# Designing a minibinder against a CMP/dCMP-type deaminase domain

How can a small protein grip a surface that mixes exposed backbone, greasy side chains and charged groups? Each calls for different chemistry, and any polar group that gives up water needs a partner in return. That is the problem this site on a CMP/dCMP-type deaminase domain-containing protein poses for a 65-residue minibinder. All structures here are computed rather than measured, so every effect on binding is a prediction.

Target sequence: MTMNQRPSRPLTLMEVAELYAKRSTCSRAHVGVVIAHEGRILSTGYNGSPAGMPHCNHSDDPPDYPGCRTAVHAEANAIAFAAKHGIRLSDAELYTTFSPCLPCAQLIINAGICTVYIRNEYRTRDGEDLLEAASIDIIRV

Starting binder: MRRQRFRVDLSDPDVDLDGLVVDPSNPTQEIEFTDRNGVPFTYTGIIRTQRRLRRLLRRIRRDFL

The two are predicted to dock like this:
């Protein structure tokens, strides 16, 4: 038995993001996000339809159909929640279960987020390339 | 430009984080870490100065140790 089985803080927060991904209402993709600073969760998100709108339905879409057009991305949801409630995100760390798309990377940069933790690769790298160009640290956990 | 790659085992009590040296001619970095529980994680970014590298390593010590 090892003396230290305690998971690291970033691994713990990524697992929370994975739990939020399970709340996703999109039938094609389940993405979860946690935004934290100094170990405290500031905001959370998962991809889903805008508040008060019906859930998306992709049961008839082909398997390679390119994404959901009605769902809000998890990153955008977490940032929008913070904006709605007056929560400062500058210098925070964002944990996402999937690499952010380009528009979400733009929001992450302008929210003042300085570090992005990513579990899974996405189909394109243009979001990550933008984050790197903006001197945001990327850590894969 | 070739991405410079390091491997760092944070469970090794002899690990020398201060011995890592920036190569300004190859500023793109990929650093593969193993935390104290043997769980891997990877940093990717652009490090042009030793000061930037030291700041990254301080964050790694704080958050993963």
């Amino acid at each position: 038995m090892t003396m230290n089985q305690r998971p690291s803080r970033p691994l713990t927060l990524m697992e929370v993001a994975e739990l939020y991904a399970k709340r996703s209402t999109c039938s094609r993709a389940h993405v979860g996000v946690v935004i934290a600073h100094e170990g405290r969760i500031l905001s959370t998100g998962y991809n889903g339809s805008p508040a008060g709108m019906p859930h998306c339905n992709h049961s008839d879409d082909p398997p390679d159909y390119p994404g959901c057009r009605t769902a809000v991305h998890a990153e955008a949801n977490a940032i929008a929640f913070a904006a709605k409630h007056g929560i400062r995100l500058s210098d925070a760390e964002l944990y996402t279960t999937f690499s952010p798309c380009l528009p979400c990377a733009q929001l992450i940069i302008n929210a003042g987020i300085c570090t992005v933790y990513i579990r899974n690769e996405y189909r394109t790298r243009d979001g990550e390339d933008l984050l790197e160009a903006a001197s945001i640290d990327i850590i894969r956990v | 430009m070739r991405r410079q790659r390091f491997r760092v085992d944070l469970s090794d009590p002899d690990v020398d984080l201060d011995g890592l040296v920036v190569d300004p001619s190859n500023p793109t970095q990929e650093i593969e870490f193993t935390d104290r529980n043997g769980v891997p994680f990877t940093y990717t970014g652009i490090i042009r100065t030793q000061r930037r590298l030291r700041r990254l390593l301080r964050r790694i010590r704080r958050d993963f140790l």

At the outset, the binder's third strand pairs with the target backbone, Thr42 to target Arg140 and Thr44 to target Ile138. Binder Phe41 and Phe64 rest on largely nonpolar surface, while binder Tyr43, Arg52 and Arg59 engage target Asp137.

All mutations are in the binder. Each variant is built from and compared with the incumbent, the best design so far.

## Variant 1

Q: What do R52L and D63P, both in the helix, do to the starting design?

A: They bring a large predicted loss, and the starting design stays. Binder Arg52 has a salt bridge with target Asp137, while binder Asp63 pairs with target Arg9 and lies against Pro10. The variant has no reliable pose, so its contacts are unknown. Neither replacement can form a salt bridge, and proline may also distort the helix, but their effects cannot be separated.

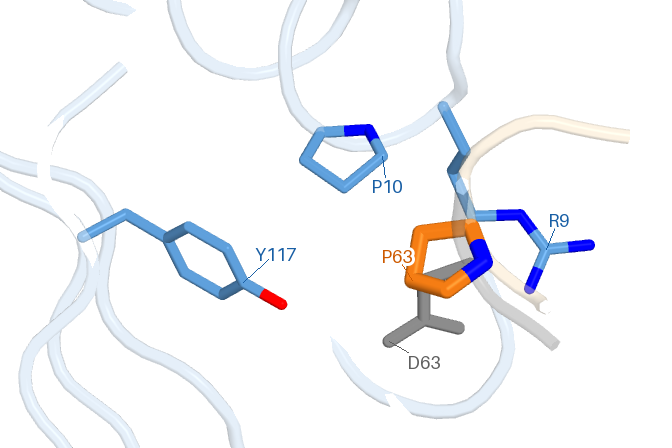
D63P near target Arg9, Pro10 and Tyr117, with the variant laid onto the earlier design's pose (old side chain gray, new one orange, target residues blue). These views use one predicted model apiece and draw its polar contacts as dashes; only those that persist from model to model count as bonds in the text.

## Variant 2

Q: How does the binder fare with N37S in a loop and V39W in the third strand?

A: Predicted affinity is about the same, so neither is kept. Binder Ser37 lacks the asparagine's hydrogen bond to the target Arg6 backbone. Binder Trp39 retains the valine's contact with target Leu11 and reaches Val141, and binder Asp35 gains hydrogen bonds to target Ser8. The gains and losses may cancel.

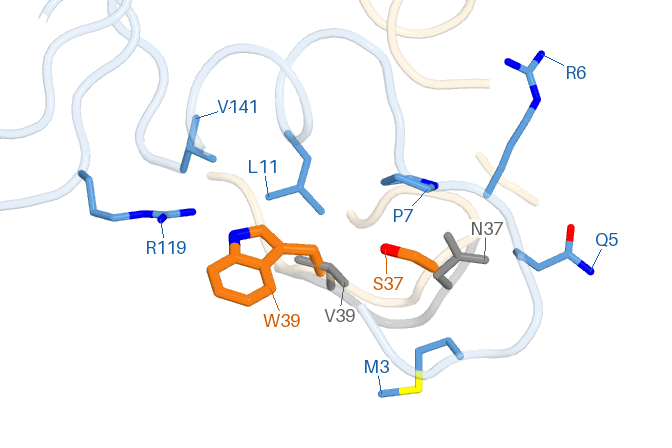
N37S and V39W with target Met3, Gln5, Arg6, Pro7, Leu11, Arg119 and Val141.

## Variant 3

Q: What follows when Y43F removes a hydroxyl from the third strand?

A: The modelled interaction is essentially unchanged, and tyrosine stays. Binder Phe43 still lies against target Asp137 but cannot hydrogen-bond to it, and binder Val39 slips off target Leu11. The hydroxyl appears dispensable, perhaps because water serves the aspartate about as well.

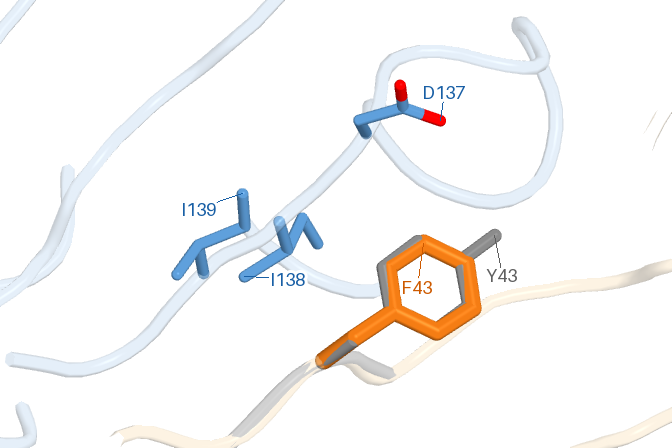
Y43F beside target Asp137, Ile138 and Ile139.

## Variant 4

Q: What is the effect of D35R in the second strand together with Y43E in the third?

A: The pair is computed to be strongly unfavorable and is dropped. In the incumbent, binder Asp35 only grazes target Ser8, whereas binder Tyr43 sits against target Asp137. No dependable pose emerges for the variant. Glutamate could repel that aspartate, although Arg35 may contribute too.

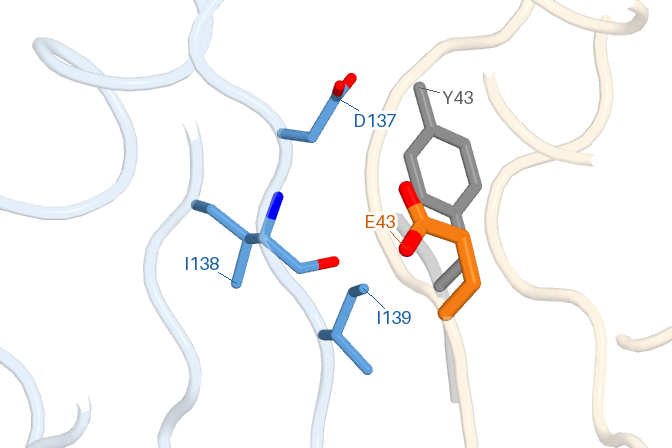
Y43E beside target Asp137, Ile138 and Ile139.

## Variant 5

Q: What happens when F41W enlarges an aromatic side chain in the third strand?

A: The modelled interaction gets stronger, and this variant becomes the incumbent. Binder Phe41 touches target Ile139 and Val141; tryptophan keeps those contacts and extends to Pro10, Leu11 and Tyr117, although binder Val39 loses Leu11. The broader indole ring probably buries more of this hydrophobic patch, spanning the target's early helix and its strands.

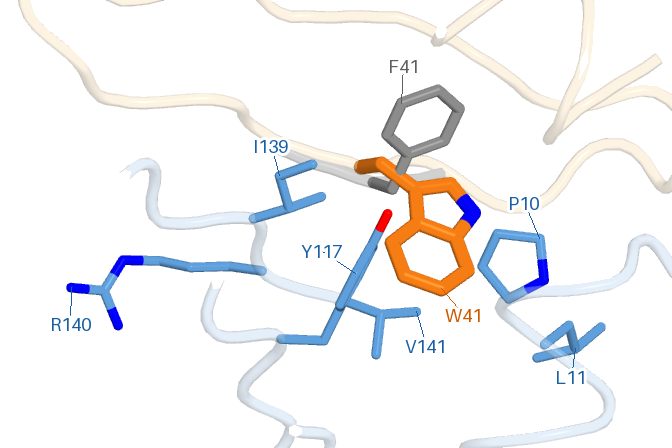
F41W among target Pro10, Leu11, Tyr117, Ile139, Arg140 and Val141.

## Variant 6

Q: How do the neighboring third-strand mutations T42L and Y43M compare with the incumbent?

A: Predicted affinity is lower, and both are discarded. Binder Leu42 preserves the backbone hydrogen bond to target Arg140 and adds packing against it. Binder Met43 keeps the tyrosine's contact with target Ile139 but leaves Asp137 altogether. Since phenylalanine was tolerated, losing the ring may matter more than losing the hydroxyl. Leucine could also suit the strand less well than threonine.

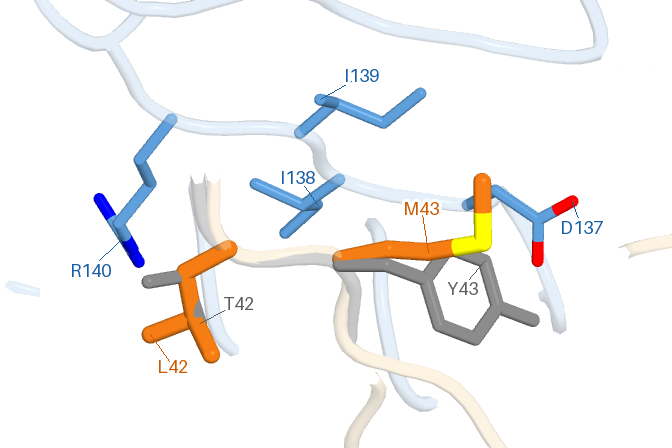
Y43M and T42L along target Asp137, Ile138, Ile139 and Arg140.

## Variant 7

Q: What comes of combining T42M in the third strand with D63P in the helix?

A: This combination is expected to hurt greatly, so the incumbent holds. Binder Thr42 pairs with the target Arg140 backbone and binder Asp63 rests on target Pro10, but the variant cannot be placed with confidence. D63P also appeared in variant 1, which casts suspicion on proline: it lacks the backbone NH that a helix uses. It is never tested alone, however.

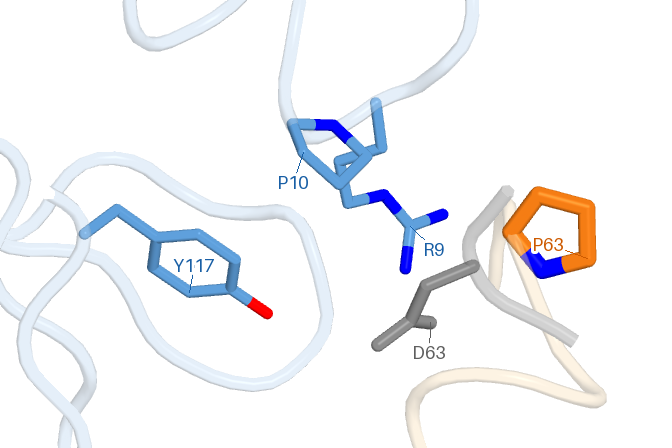
D63P near target Arg9, Pro10 and Tyr117.

## Variant 8

Q: What results from two lysines, I46K in the third strand and L56K in the helix?

A: The result is a predicted gain, and both carry forward. Binder Leu56 has no lasting target contact, whereas Lys56 forms a salt bridge with target Asp137. Binder Lys46 brushes target Glu132 and Ser135, as isoleucine did, and also Ala133. Meanwhile, binder Arg59 loses its bonds to target Thr115 and Asp137, and binder Asp63 eases off target Pro10. Positive charge plausibly suits this acidic stretch, though neither lysine can be credited individually.

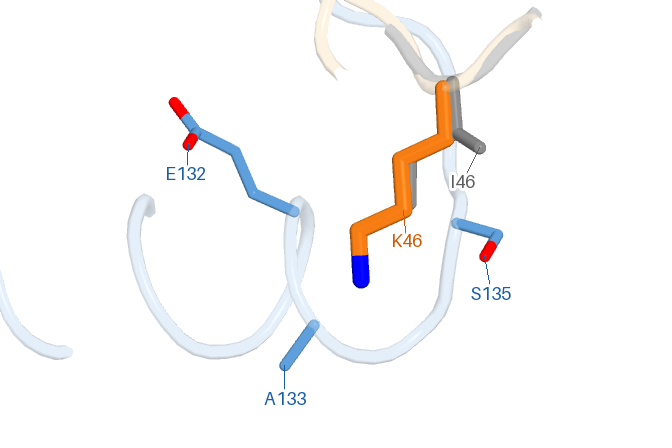
I46K near target Glu132, Ala133 and Ser135.

## Variant 9

Q: How does T28I in the second strand affect the design?

A: It is computed to be favorable and joins the incumbent. Binder Thr28 has no persistent target contact, and Ile28 only skims target Glu132. So little contact does not explain the gain. Isoleucine keeps threonine's strand-friendly beta branching while being more hydrophobic, which might steady the binder's sheet.

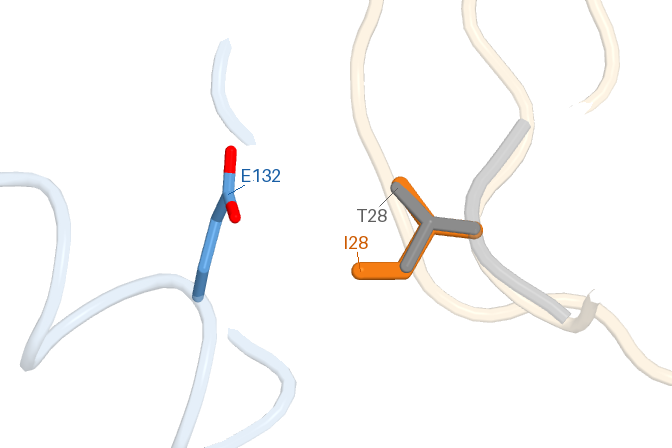
T28I near target Glu132.

## Variant 10

Q: What do R5I in the first strand and G19K in a loop do together?

A: The modelled interaction gets weaker, and neither is retained. Neither position holds a contact with the target, before or after. Elsewhere, binder Arg36 approaches the like-charged target Arg6, binder Asn37 gains contacts with target Ser8 and Leu11, and binder Phe64 leaves Ser8. Any effect is presumably indirect, perhaps through the binder's fold.

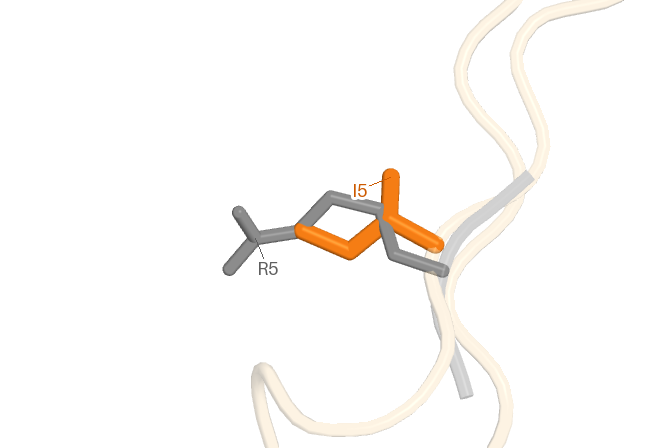
R5I, with no target residue close enough to be drawn.

## Variant 11

Q: What happens when I28L puts an isomeric side chain into the second strand?

A: A predicted loss follows, so isoleucine stays. Binder Leu28 actually sits more firmly against target Glu132, showing that more contact need not mean a better design. Of the residues tried here, only isoleucine is both hydrophobic and beta-branched, which may explain its advantage over leucine and threonine.

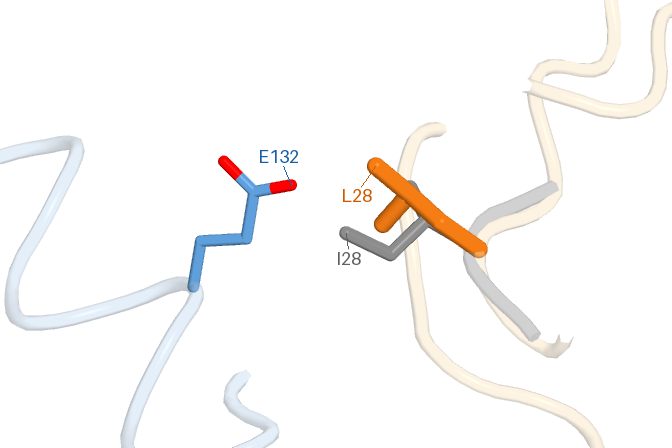
I28L near target Glu132.

## Variant 12

Q: What does the loop mutation V15Y do?

A: It is expected neither to help nor to hurt, and is left behind. Neither valine nor tyrosine at this binder position engages the target. Binder Arg36, Asn37 and Phe64 shift just as in variant 10, so those shifts alone probably do not account for that earlier loss.

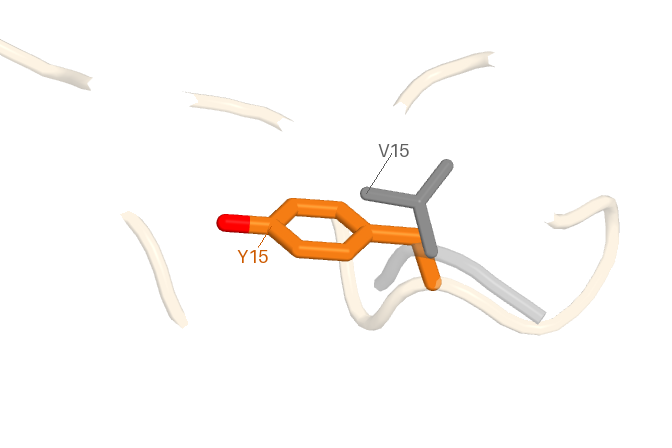
V15Y, with no target residue near enough to be shown.

## Variant 13

Q: How does the design respond to L17P in the same loop?

A: Predicted affinity falls, and leucine remains. Binder position 17 makes no stable target contact in either form, and the shifts elsewhere resemble those of variant 12. The contacts leave the loss unexplained; proline may constrain the loop or remove internal packing.

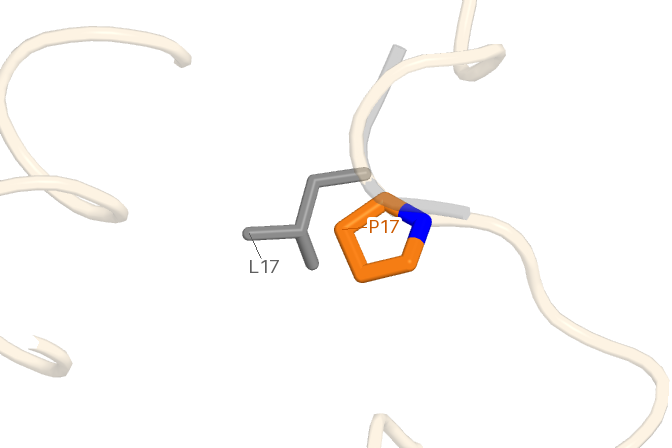
L17P with the old binder laid onto the new pose and no target residue close enough to be drawn.

## Variant 14

Q: What is the outcome of R59Y and D63N in the helix?

A: Together they are computed to be unfavorable and are not adopted. Binder Arg59, by now without a regular target partner, becomes a tyrosine that hydrogen-bonds to target Tyr117. Binder Asn63 settles on target Pro10, which aspartate only brushed, and binder Phe64 trades target Ser8 for Tyr117. These contacts do not explain the loss. Removing two charges might cost longer-range attraction or helix stability.

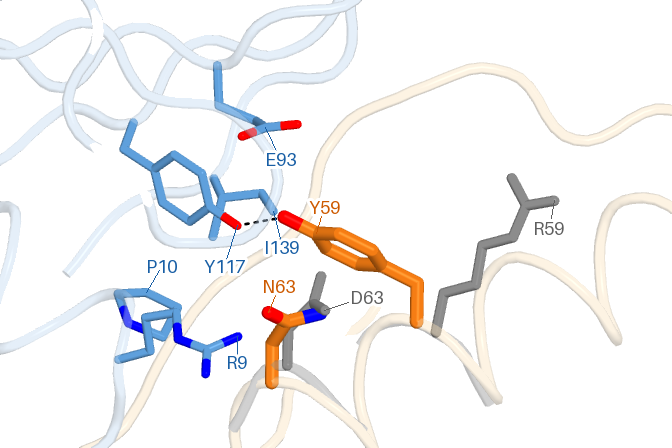
D63N and R59Y with target Arg9, Pro10, Glu93, Tyr117 and Ile139.

## Variant 15

Q: What does F64M, near the end of the helix, change?

A: Predicted affinity holds roughly level, and phenylalanine is kept. Binder Met64 covers target Ser8 and Pro10 just as the ring does. Binder Leu65 gains a backbone hydrogen bond to target Arg6, while binder Arg36 moves near that same positive residue. Nonpolar bulk seems sufficient at position 64.

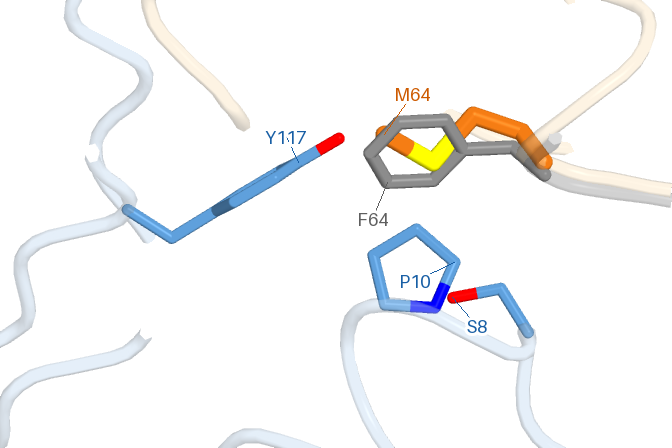
F64M beside target Ser8, Pro10 and Tyr117.

## Variant 16

Q: How do W41R and T44I, both in the third strand, fare?

A: The modelled interaction gets much weaker, and the incumbent stands. Binder Arg41 touches target Leu11 and Val141 and hydrogen-bonds to the Val141 backbone, but gives up tryptophan's contacts with Pro10, Tyr117 and Ile139. Binder Ile44 keeps the backbone bond to target Ile138 and adds contact with Glu132, while binder Asn37 loses its bond to target Arg6. Replacing the indole with a charge on a hydrophobic patch is the likeliest cause, though T44I may share the blame.

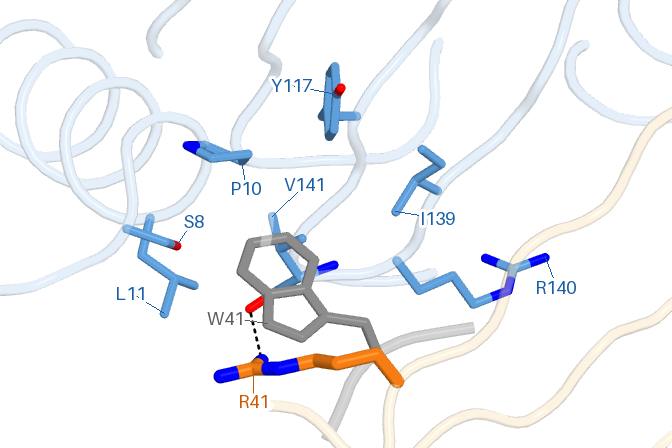
W41R among target Ser8, Pro10, Leu11, Tyr117, Ile139, Arg140 and Val141.

## The resulting design

The best design is variant 9, carrying T28I, F41W, I46K and L56K. Its predicted affinity is far higher than that of the starting binder, and its interface is modelled with confidence.

Final binder: MRRQRFRVDLSDPDVDLDGLVVDPSNPIQEIEFTDRNGVPWTYTGKIRTQRRLRRKLRRIRRDFL

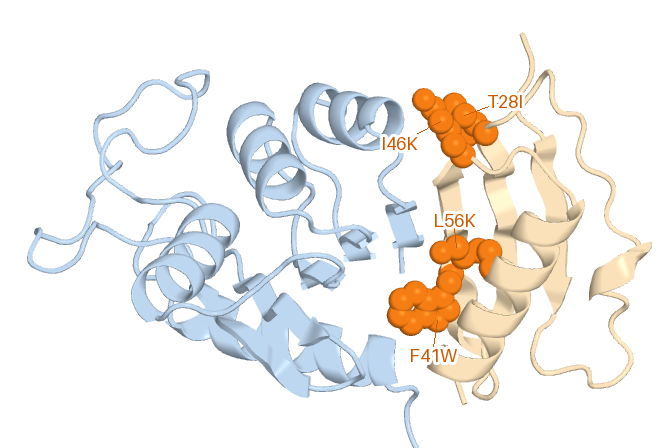
The whole final complex, with the target pale blue, the binder pale orange and the side chains that differ from the start as orange spheres.

## What this target wants

The predictions favor a strand whose backbone, at binder positions 42 and 44, pairs with target Arg140 and Ile138. Beside it, they favor tryptophan at binder position 41, spread over target Pro10, Leu11, Tyr117, Ile139 and Val141. Position 43 appears to need an aromatic ring against target Asp137, with the hydroxyl optional. Position 64 accepts phenylalanine or methionine over target Ser8 and Pro10.

Around this core, positive side chains suit the acidic stretch. In the final model, binder Lys56 pairs with target Asp137, binder Arg3 pairs with target Glu132, and binder Lys46 hydrogen-bonds to the target Ala133 backbone. Binder Asn37 bonds to the target Arg6 backbone, and isoleucine is preferred at position 28 despite scant contact.

The predictions argue against proline at binder position 17 and leucine at 28. On less direct evidence from paired mutations, they also discourage a charge at 41, an acid or the loss of the ring at 43, and proline in the helix at 63.